Mutating an antibody Fv against a Lokiarchaeota NUDIX protein

A lysine on a loop of the target, met by two acidic side chains and a tyrosine of the starting antibody, is the most distinctive residue of this site. The target is a NUDIX domain-containing protein from a Candidatus Lokiarchaeota archaeon. All structures and outcomes here are computed predictions, plausible but untested by experiment.

Target sequence: MSKNRKERKFPRITIDSIVDLGDSIVLIKRLNPPFEGQWAIPGGFIELGERVEDAVIRETKEETGLDVRIKNIFNVYSDPNRDPRGHTITLVYICDNIGNADKNLKANTDAEEVRIFKKEEIQNLKLAFDHSKILNDYLNNIK

Starting Fv: VH: EVKLHQSGAELVNPGASVKISCKAPGYLFDDGNMEWVKQRPGHGLEWIGEINPYIGETNYNEKFKDKATFTADTSSNTAYMQLSSLTSDDSAVYYCAKAGFKYWGQGTTVTVSS VL: DIELTQSPSSMYASLGERVTITCKASQDVLKDLNWFQQKPGKSPKTLIYHASKLKDGVPSRFSGSGSGQDYSLIISSLEFEDMGIYYCLQDLAIPYTFGGGTKLELK

Co-folded model of the target and the binder:
């Protein structure tokens, strides 16, 4: 008879990838609720057994079609309420694009659309989750 | 049938405040920001602003930043808009909307007596 | 702010007629453009979102098209129940803005 023991619960972990093209960044339009049809930083859940850095590269490729190189981690966002799906911590990475972003940009099954936005457009853009805070923090940091 | 339900009509004195509620089903409350819109005869539709009900982040149209205040209660799936220092220009129908404006409340008429 | 200019501001049309209403944005709105119908005393009712996606339950005679700055709402064959005021909205950038509306009346 197995022991009735409360299973430990953990926050989920995602990554978000700021693909910085110099004067612009890459965003995706979300395919699914929550925030369906809203722009967001490319990202997703880390898979079990996967290194965070590998998840960044994988998710960025899947959602944007871009091959990227990690420049550095930017920050961790951990407000327990930031994701209405449940307590989710995201690791935000800064990435450089490899190759030609205009030619390689391609939405996949997890994103409705992918586009390049000028950095000055970001402050007023309708963004999912806490991504307005994340991008404003980033853009203020590099000024 | 999916509906956002707003609180009832308000008749108020100049200088007073009013608080309008908008209740959504959970799946819709979880989907994006709550949007608030004003409509006066002859003035069309105006976006007042929005709230992310989970993180409390707000965006106000500059025209309304000193007029409207948004709050939300995730335990009741209800968002609120308070209008302060009411004048006759605030007499209007006010709507909530959700999921990128795909769903609208029935509207709340506010009448500021002269 | 992104301005939306609807044309015409009002129009008369006959039952069965193809109706086109346009919305011109002051800048590219990346297909983040929505269309609503409003009847007297009622709340707006969403017809089209993301420029061309038909909302569930909306009759197939309604369609949307466009990109960049130029968008259209099309009613392929006007029915009596289609009378009302039609609005466009951009929700790409804050502040979100509505067009001035198009009043559609039976001839």
């Amino acid at each position: 008879m197995s022991k009735n023991r409360k299973e430990r619960k953990f926050p989920r972990i995602t990554i978000d990838s700021i693909v910085d093209l110099g004067d612009s960044i890459v965003l995706i339009k979300r395919l699914n609720p929550p925030f369906e049809g809203q722009w967001a930083i490319p990202g997703g859940f880390i898979e079990l057994g996967e290194r965070v850095e590998d998840a960044v590269i994988r998710e960025t490729k899947e959602e944007t079609g871009l091959d990227v190189r990690i420049k550095n981690i930017f920050n961790v966002y951990s407000d327990p309420n930031r994701d209405p799906r449940g307590h989710t911590i995201t690791l935000v990475y800064i990435c450089d694009n490899i190759g030609n972003a205009d030619k390689n940009l391609k939405a996949n099954t997890d994103a409705e659309e992918v586009r390049i936005f000028k950095k000055e457009e970001i402050q007023n853009l309708k963004l999912a989750f806490d991504h307005s805070k994340i991008l404003n923090d980033y853009l203020n940091n590099i000024k | 049938e999916v509906k956002l339900h707003q609180s009832g009509a308000e008749l108020v004195n100049p200088g007073a405040s009013v608080k309008i509620s908008c209740k959504a089903p959970g799946y819709l409350f979880d989907d994006g920001n709550m949007e608030w819109v004003k409509q006066r005869p002859g003035h069309g539709l105006e976006w007042i602003g929005e709230i992310n009900p989970y993180i409390g982040e707000t965006n106000y149209n500059e025209k309304f930043k000193d007029k409207a205040t948004f709050t939300a209660d995730t335990s009741s799936n209800t968002a609120y808009m308070q209008l302060s220092s009411l004048t006759s220009d605030d007499s209007a129908v006010y709507y909530c909307a959700k999921a990128g404006f795909k769903y609208w409340g029935q509207g709340t008429t506010v009448t500021v007596s002269s | 702010d992104i301005e939306l200019t609807q044309s015409p501001s009002s129009m008369y049309a006959s039952l069965g007629e193809r109706v086109t209403i346009t919305c011109k944005a002051s800048q590219d709105v990346l297909k983040d453009l929505n269309w609503f119908q409003q009847k007297p005393g009622k709340s707006p009712k969403t017809l089209i979102y993301h420029a061309s996606k038909l909302k569930d339950g909306v009759p197939s005679r309604f369609s949307g098209s466009g990109s960049g700055q130029d968008y259209s709402l099309i009613i392929s064959s006007l029915e009596f129940e289609d009378m009302g005021i039609y609005y466009c909205l951009q929700d790409l950038a804050i502040p979100y803005t509505f067009g001035g509306g198009t009043k559609l009346e039976l001839k």

Numbering is sequential along each chain. Binder residues are marked heavy or light, and residues without a chain label belong to the target. The lysine is K126, which forms salt bridges with heavy E35 and light D91. Each mutant is built on and compared with the best design so far, called the template.

Mutant 1 combines heavy N33I in CDR-H1 with heavy F101E in CDR-H3. The asparagine only grazes F35, and the phenylalanine only grazes K126. Set against the template, the mutant is predicted to bind far worse. The model cannot place it reliably on the target. Such faint contacts hardly explain the loss, so one or both residues may instead support the shape of the binder's loops.

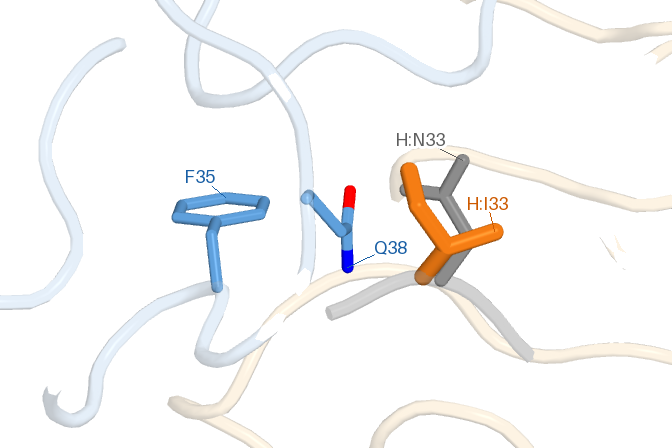
Heavy N33I near target F35 and Q38, with the old side chain in gray, the new one in orange and target residues in blue. In every panel, a dashed line is a polar contact in that particular model; the text follows the consensus of the predictions, so the two can differ.

Mutant 2 pairs heavy Y54I in CDR-H2 with heavy F101E. The tyrosine lies against P84, while heavy F101 sits at the edge of K126. These mutations may make the binder much less potent than the template, according to the model. Again no dependable complex emerges. Isoleucine lacks the flat face that an aromatic ring offers proline, but the shared heavy F101E could account for both results so far. Neither mutation is tested alone.

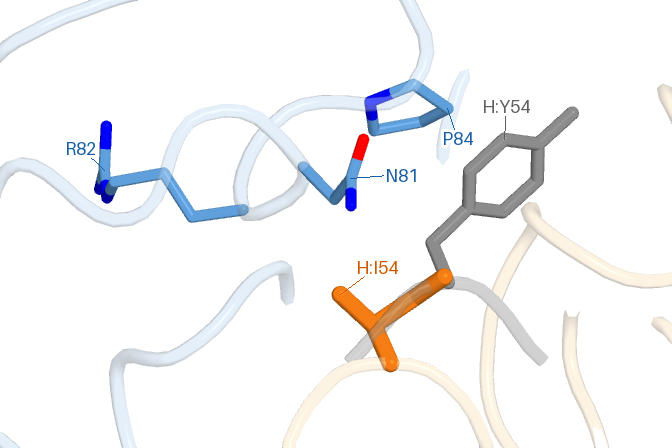
Heavy Y54I with target N81, R82 and P84.

Mutant 3 carries only heavy G32T in CDR-H1, where glycine brushes F35 and Q38. The predicted result is a binder that holds the target much less tightly. Its position on the target becomes uncertain. Glycine needs little room and allows backbone angles that a branched threonine resists, so crowding or a distorted loop is a likely cause.

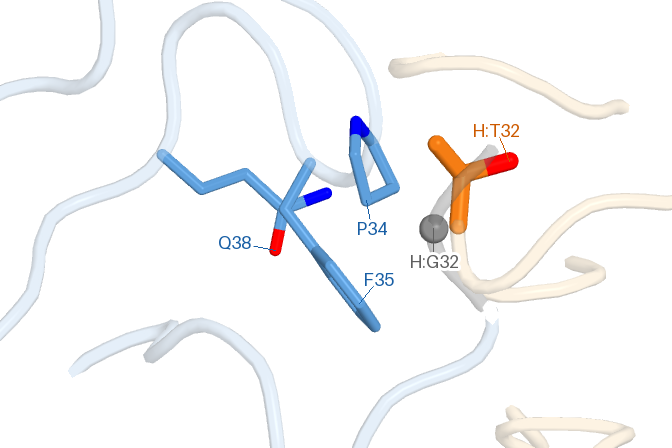
Heavy G32T overlaid on the template's pose, with target P34, F35 and Q38.

Mutant 4 has heavy F101V and light L92I, the latter in CDR-L3. Heavy F101 skims K126, while light L92 rests on L125 and makes a backbone-to-backbone hydrogen bond with K126. The calculations indicate that the pair disfavors complex formation. The isoleucine keeps both contacts and adds W39, whereas the valine has no lasting contact. K126 gains a salt bridge to heavy E50 and a hydrogen bond to light Y96 but loses its bridge to light D91. That rearrangement may be a poor trade, though it cannot be assigned to either mutation.

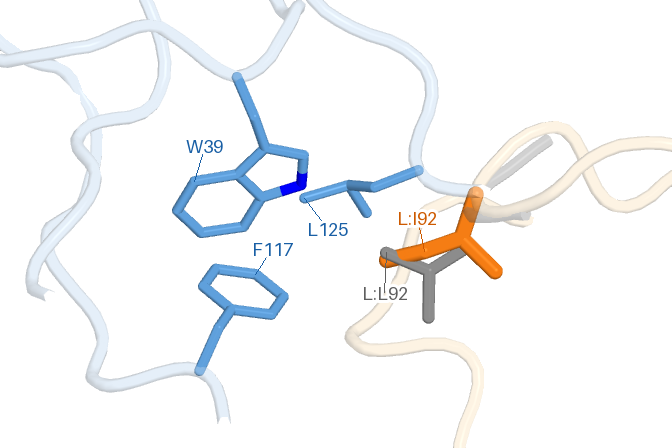
Light L92I among target W39, F117 and L125.

Mutant 5 brings together heavy K102R in CDR-H3 and light L30A in CDR-L1. The lysine forms a salt bridge with E36, and the leucine leans on R115 and F117. Computationally, this binder compares favorably with the template. Arginine keeps the bridge to E36, while alanine still touches R115 and hydrogen-bonds to K29 through its backbone. Light D28 now forms a salt bridge with R115, and light L92 reaches F117. The smaller side chain may let its neighbors settle closer, and arginine may engage the carboxylate better, but their shares are unknown. Both mutations enter the template.

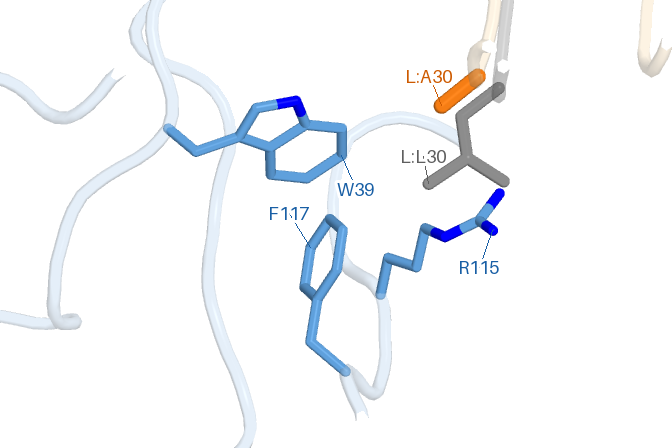
Light L30A beside target W39, R115 and F117.

Mutant 6 combines heavy D30T in CDR-H1 with heavy R102G. The aspartate sits against P84, and the arginine pairs with E36. Measured against the template in the model, binding is far inferior. Threonine only brushes P34 and P84, and glycine makes no stable contact. Losing the salt bridge is the simplest explanation, perhaps compounded by a more flexible CDR-H3. The template stands.

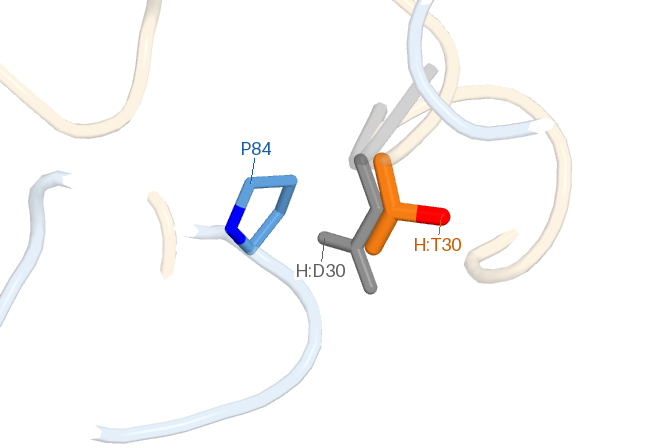
Heavy D30T next to target P84.

Mutant 7 carries light A30D and light I94V. The alanine touches R115 and bonds to K29 through its backbone, while the isoleucine, in CDR-L3, contacts N124 and shares a backbone hydrogen bond with it. The pair is expected to make the binder much less potent. No trustworthy binding arrangement is found. A third acid between light D28 and light D32 may crowd the loop with negative charge, although the shortened side chain at light 94 could also contribute.

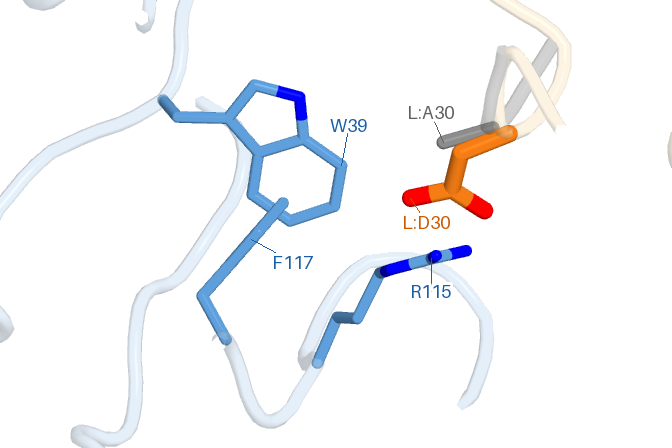
Light A30D overlaid on the template's pose, with target W39, R115 and F117.

Mutant 8 introduces heavy D30M and heavy R102H, replacing the residues that contact P84 and E36, respectively. The mutant probably binds less tightly than the template, by the model's estimate. Methionine keeps the P84 contact, but histidine holds on to nothing in the target. Light H50 gains contact and a hydrogen bond with K29, evidently without making up the difference. Histidine is shorter than arginine and mostly neutral, so the missing salt bridge is again the likely cost.

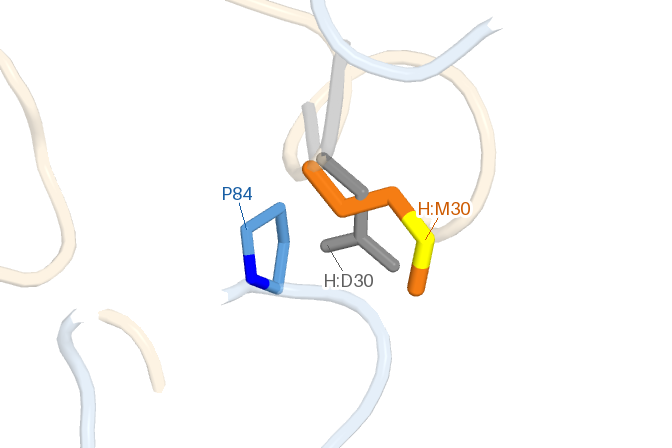
Heavy D30M next to target P84.

Mutant 9 joins heavy G32N to light D28G in CDR-L1. Heavy G32 lies just within reach of F35 and Q38, and light D28 forms the salt bridge with R115. The calculations indicate that these mutations strongly disfavor the complex. The model settles on no clear pose. Both are plausible causes: one removes a charge pair, and the other adds a side chain where threonine was already poorly tolerated.

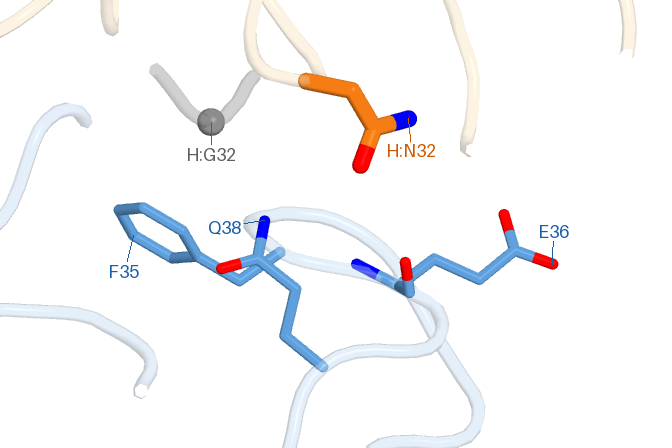
Heavy G32N with target F35, E36 and Q38.

Mutant 10 is the single mutation light D32Y in CDR-L1. The aspartate forms a salt bridge with K29 and a hydrogen bond with W39. Computationally, the mutant compares very unfavorably with the template. It cannot be docked with confidence. A compact carboxylate can serve both a lysine and a tryptophan, whereas tyrosine gives up the charge and is probably too bulky for the same spot.

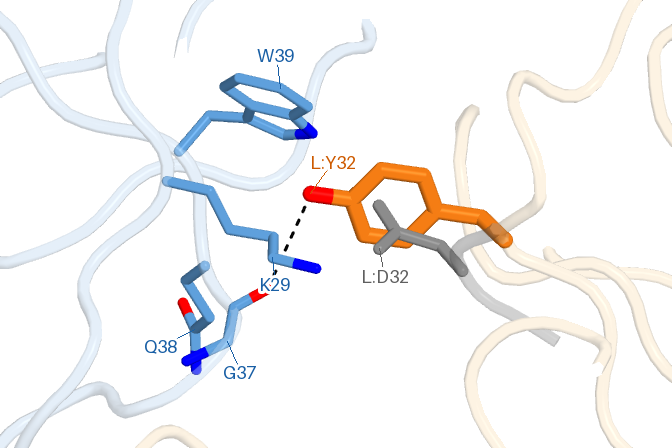
Light D32Y facing target K29, G37, Q38 and W39.

Mutant 11 tests light A30E alone, at the alanine that touches R115 and hydrogen-bonds to K29. Set against the template, its predicted binding is much poorer. The complex is again ill-defined. An acid might seem a natural partner for R115, but light D28 already fills that role. Since the starting leucine is accommodated here, charge seems a likelier problem than size, which also fits mutant 7.

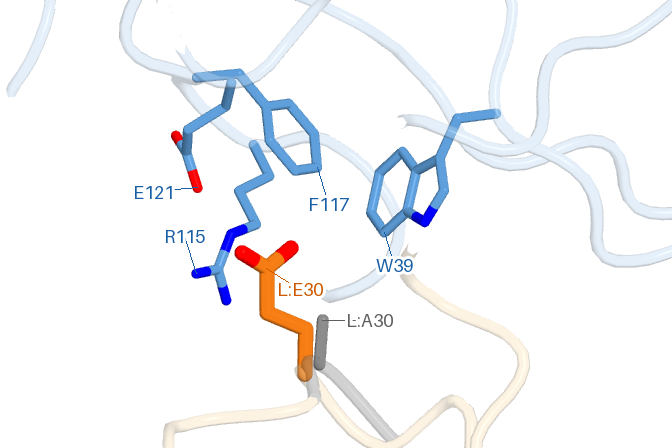
Light A30E overlaid on the template's pose, with target W39, R115, F117 and E121.

Mutant 12 pairs heavy D30N with heavy R102Y. In the template, the aspartate contacts P84 and the arginine bridges to E36. The model suggests that this leaves the binder far less potent. It offers no reliable pose to inspect. Aspartate to asparagine preserves shape, while tyrosine cannot form the salt bridge. Every mutant so far that removes the dependable positive charge at heavy 102 fares worse, though each also alters heavy 30.

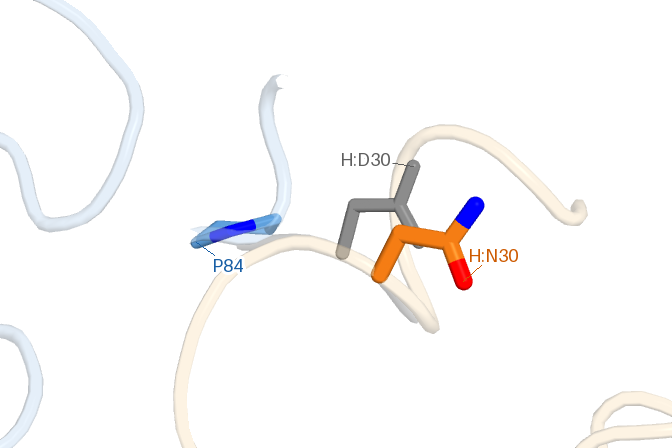
Heavy D30N next to target P84.

Mutant 13 carries only light D28A, at the aspartate paired with R115. The binder is predicted to hold the target less tightly. Alanine makes no persistent contact, and a salt bridge appearing between light K53 and E112 does not compensate. This isolates the value of light D28, most likely its charge pair with R115. The loss is milder than in mutant 9, hinting that heavy G32N did additional harm there.

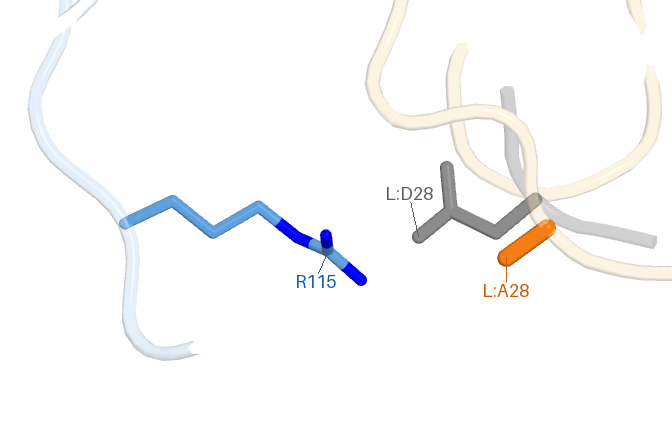
Light D28A near target R115.

Mutant 14 combines heavy N33P with heavy R102K. The asparagine grazes F35, and the arginine pairs with E36. The calculations indicate that complex formation is strongly disfavored. Lysine keeps the salt bridge, proline just reaches Q38, and heavy D30 loses contact with P84. Lysine was present in the starting design, so suspicion falls mainly on proline, which may bend CDR-H1 out of position. Giving up arginine may add to the loss.

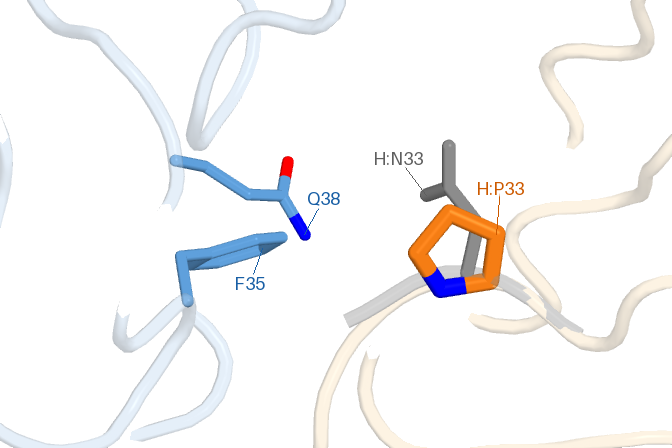
Heavy N33P with target F35 and Q38.

Mutant 15 has heavy D30T and light A93Q in CDR-L3. The aspartate rests against P84 and the alanine against N124. Computationally, it binds better than the template. Threonine keeps the P84 contact, glutamine lightly touches E121, N124 and L125, and light I94 no longer packs against N124. These contacts do not explain the gain, and neither mutation can claim it alone. Threonine is evidently acceptable at heavy 30, which points further to heavy R102G as the trouble in mutant 6. Both mutations are carried forward.

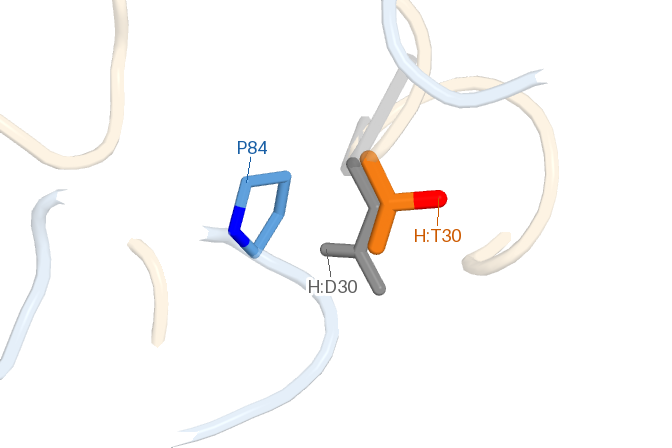
Heavy D30T beside target P84.

Mutant 16 introduces light D32F and light Y96F, the latter in CDR-L3. The aspartate engages K29 and W39, and the tyrosine lies along K126. Against the new template, modelled binding is greatly inferior. No credible pose is obtained. An aromatic ring at light 32 was enough to cause such a loss in mutant 10, so this result says little about light Y96F.

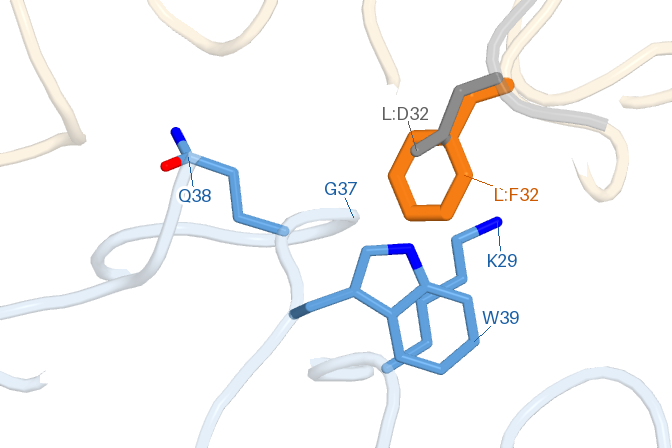
Light D32F facing target K29, G37, Q38 and W39.

Mutant 17 carries light Y96S alone, replacing the ring that lies along K126. The mutation is predicted to make the binder more potent than the template. Serine hydrogen-bonds to K126, heavy E50 gains a salt bridge to it, and light I94 now packs against it. Removing the ring probably opens room for polar groups to gather around the lysine. Unlike in mutant 4, heavy E50 joins without the light D91 bridge being lost. The mutation is kept.

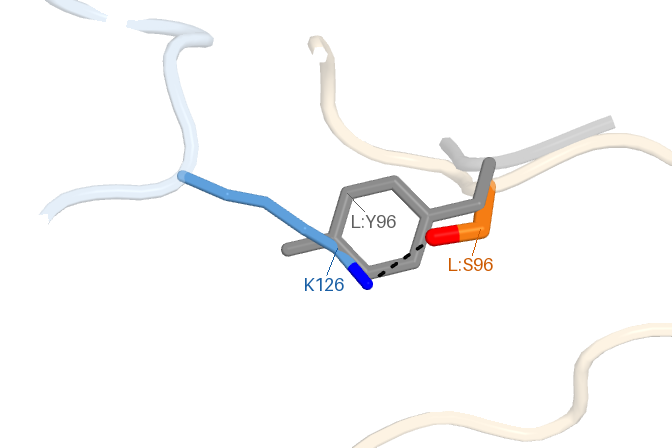
Light Y96S with target K126.

The best design overall is mutant 17, which differs from the start by heavy D30T and K102R and light L30A, A93Q and Y96S. Its interface is modelled with confidence, and its predicted binding is far better than that of the starting Fv.

Final Fv: VH: EVKLHQSGAELVNPGASVKISCKAPGYLFTDGNMEWVKQRPGHGLEWIGEINPYIGETNYNEKFKDKATFTADTSSNTAYMQLSSLTSDDSAVYYCAKAGFRYWGQGTTVTVSS VL: DIELTQSPSSMYASLGERVTITCKASQDVAKDLNWFQQKPGKSPKTLIYHASKLKDGVPSRFSGSGSGQDYSLIISSLEFEDMGIYYCLQDLQIPSTFGGGTKLELK

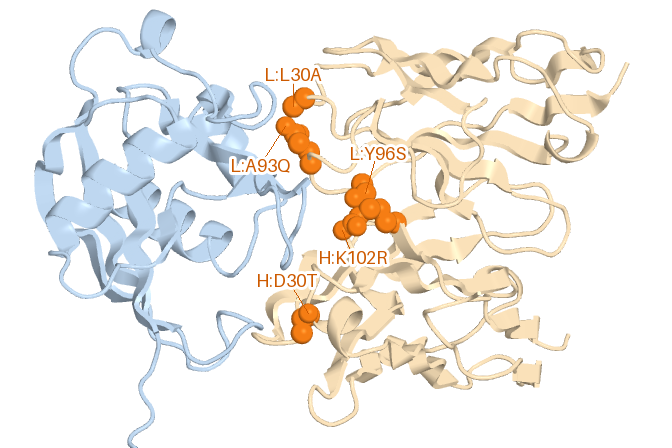
The final complex, with the target in pale blue, the binder in pale orange and side chains that differ from the start as orange spheres.

The predictions favor a binder that surrounds K126 with acids, at heavy 35, heavy 50 and light 91, and with a small hydrogen-bonding residue at light 96. Three other charge pairs appear to carry the interface: aspartate at light 32 for K29 (also bonding to W39), aspartate at light 28 for R115, and a long basic residue at heavy 102 for E36, arginine in the best design. Light 30 suits a small, uncharged side chain.

Around these, the favored design keeps light L92 against F117 and L125, light Q93 against N124, and backbone hydrogen bonds from light 92 and 94 to K126 and N124. Heavy T30 and Y54 cover P84, heavy I55 meets R82 and D130, and heavy D31 bonds to the backbone of F35 and E36, although the last two positions go untested.

The predictions argue against aromatic rings at light 32, acids at light 30, any side chain at heavy 32, and loss of charge at light 28 or heavy 102. Heavy N33 and F101 are also best left alone despite their faint contacts, though the evidence for them comes only from double mutants.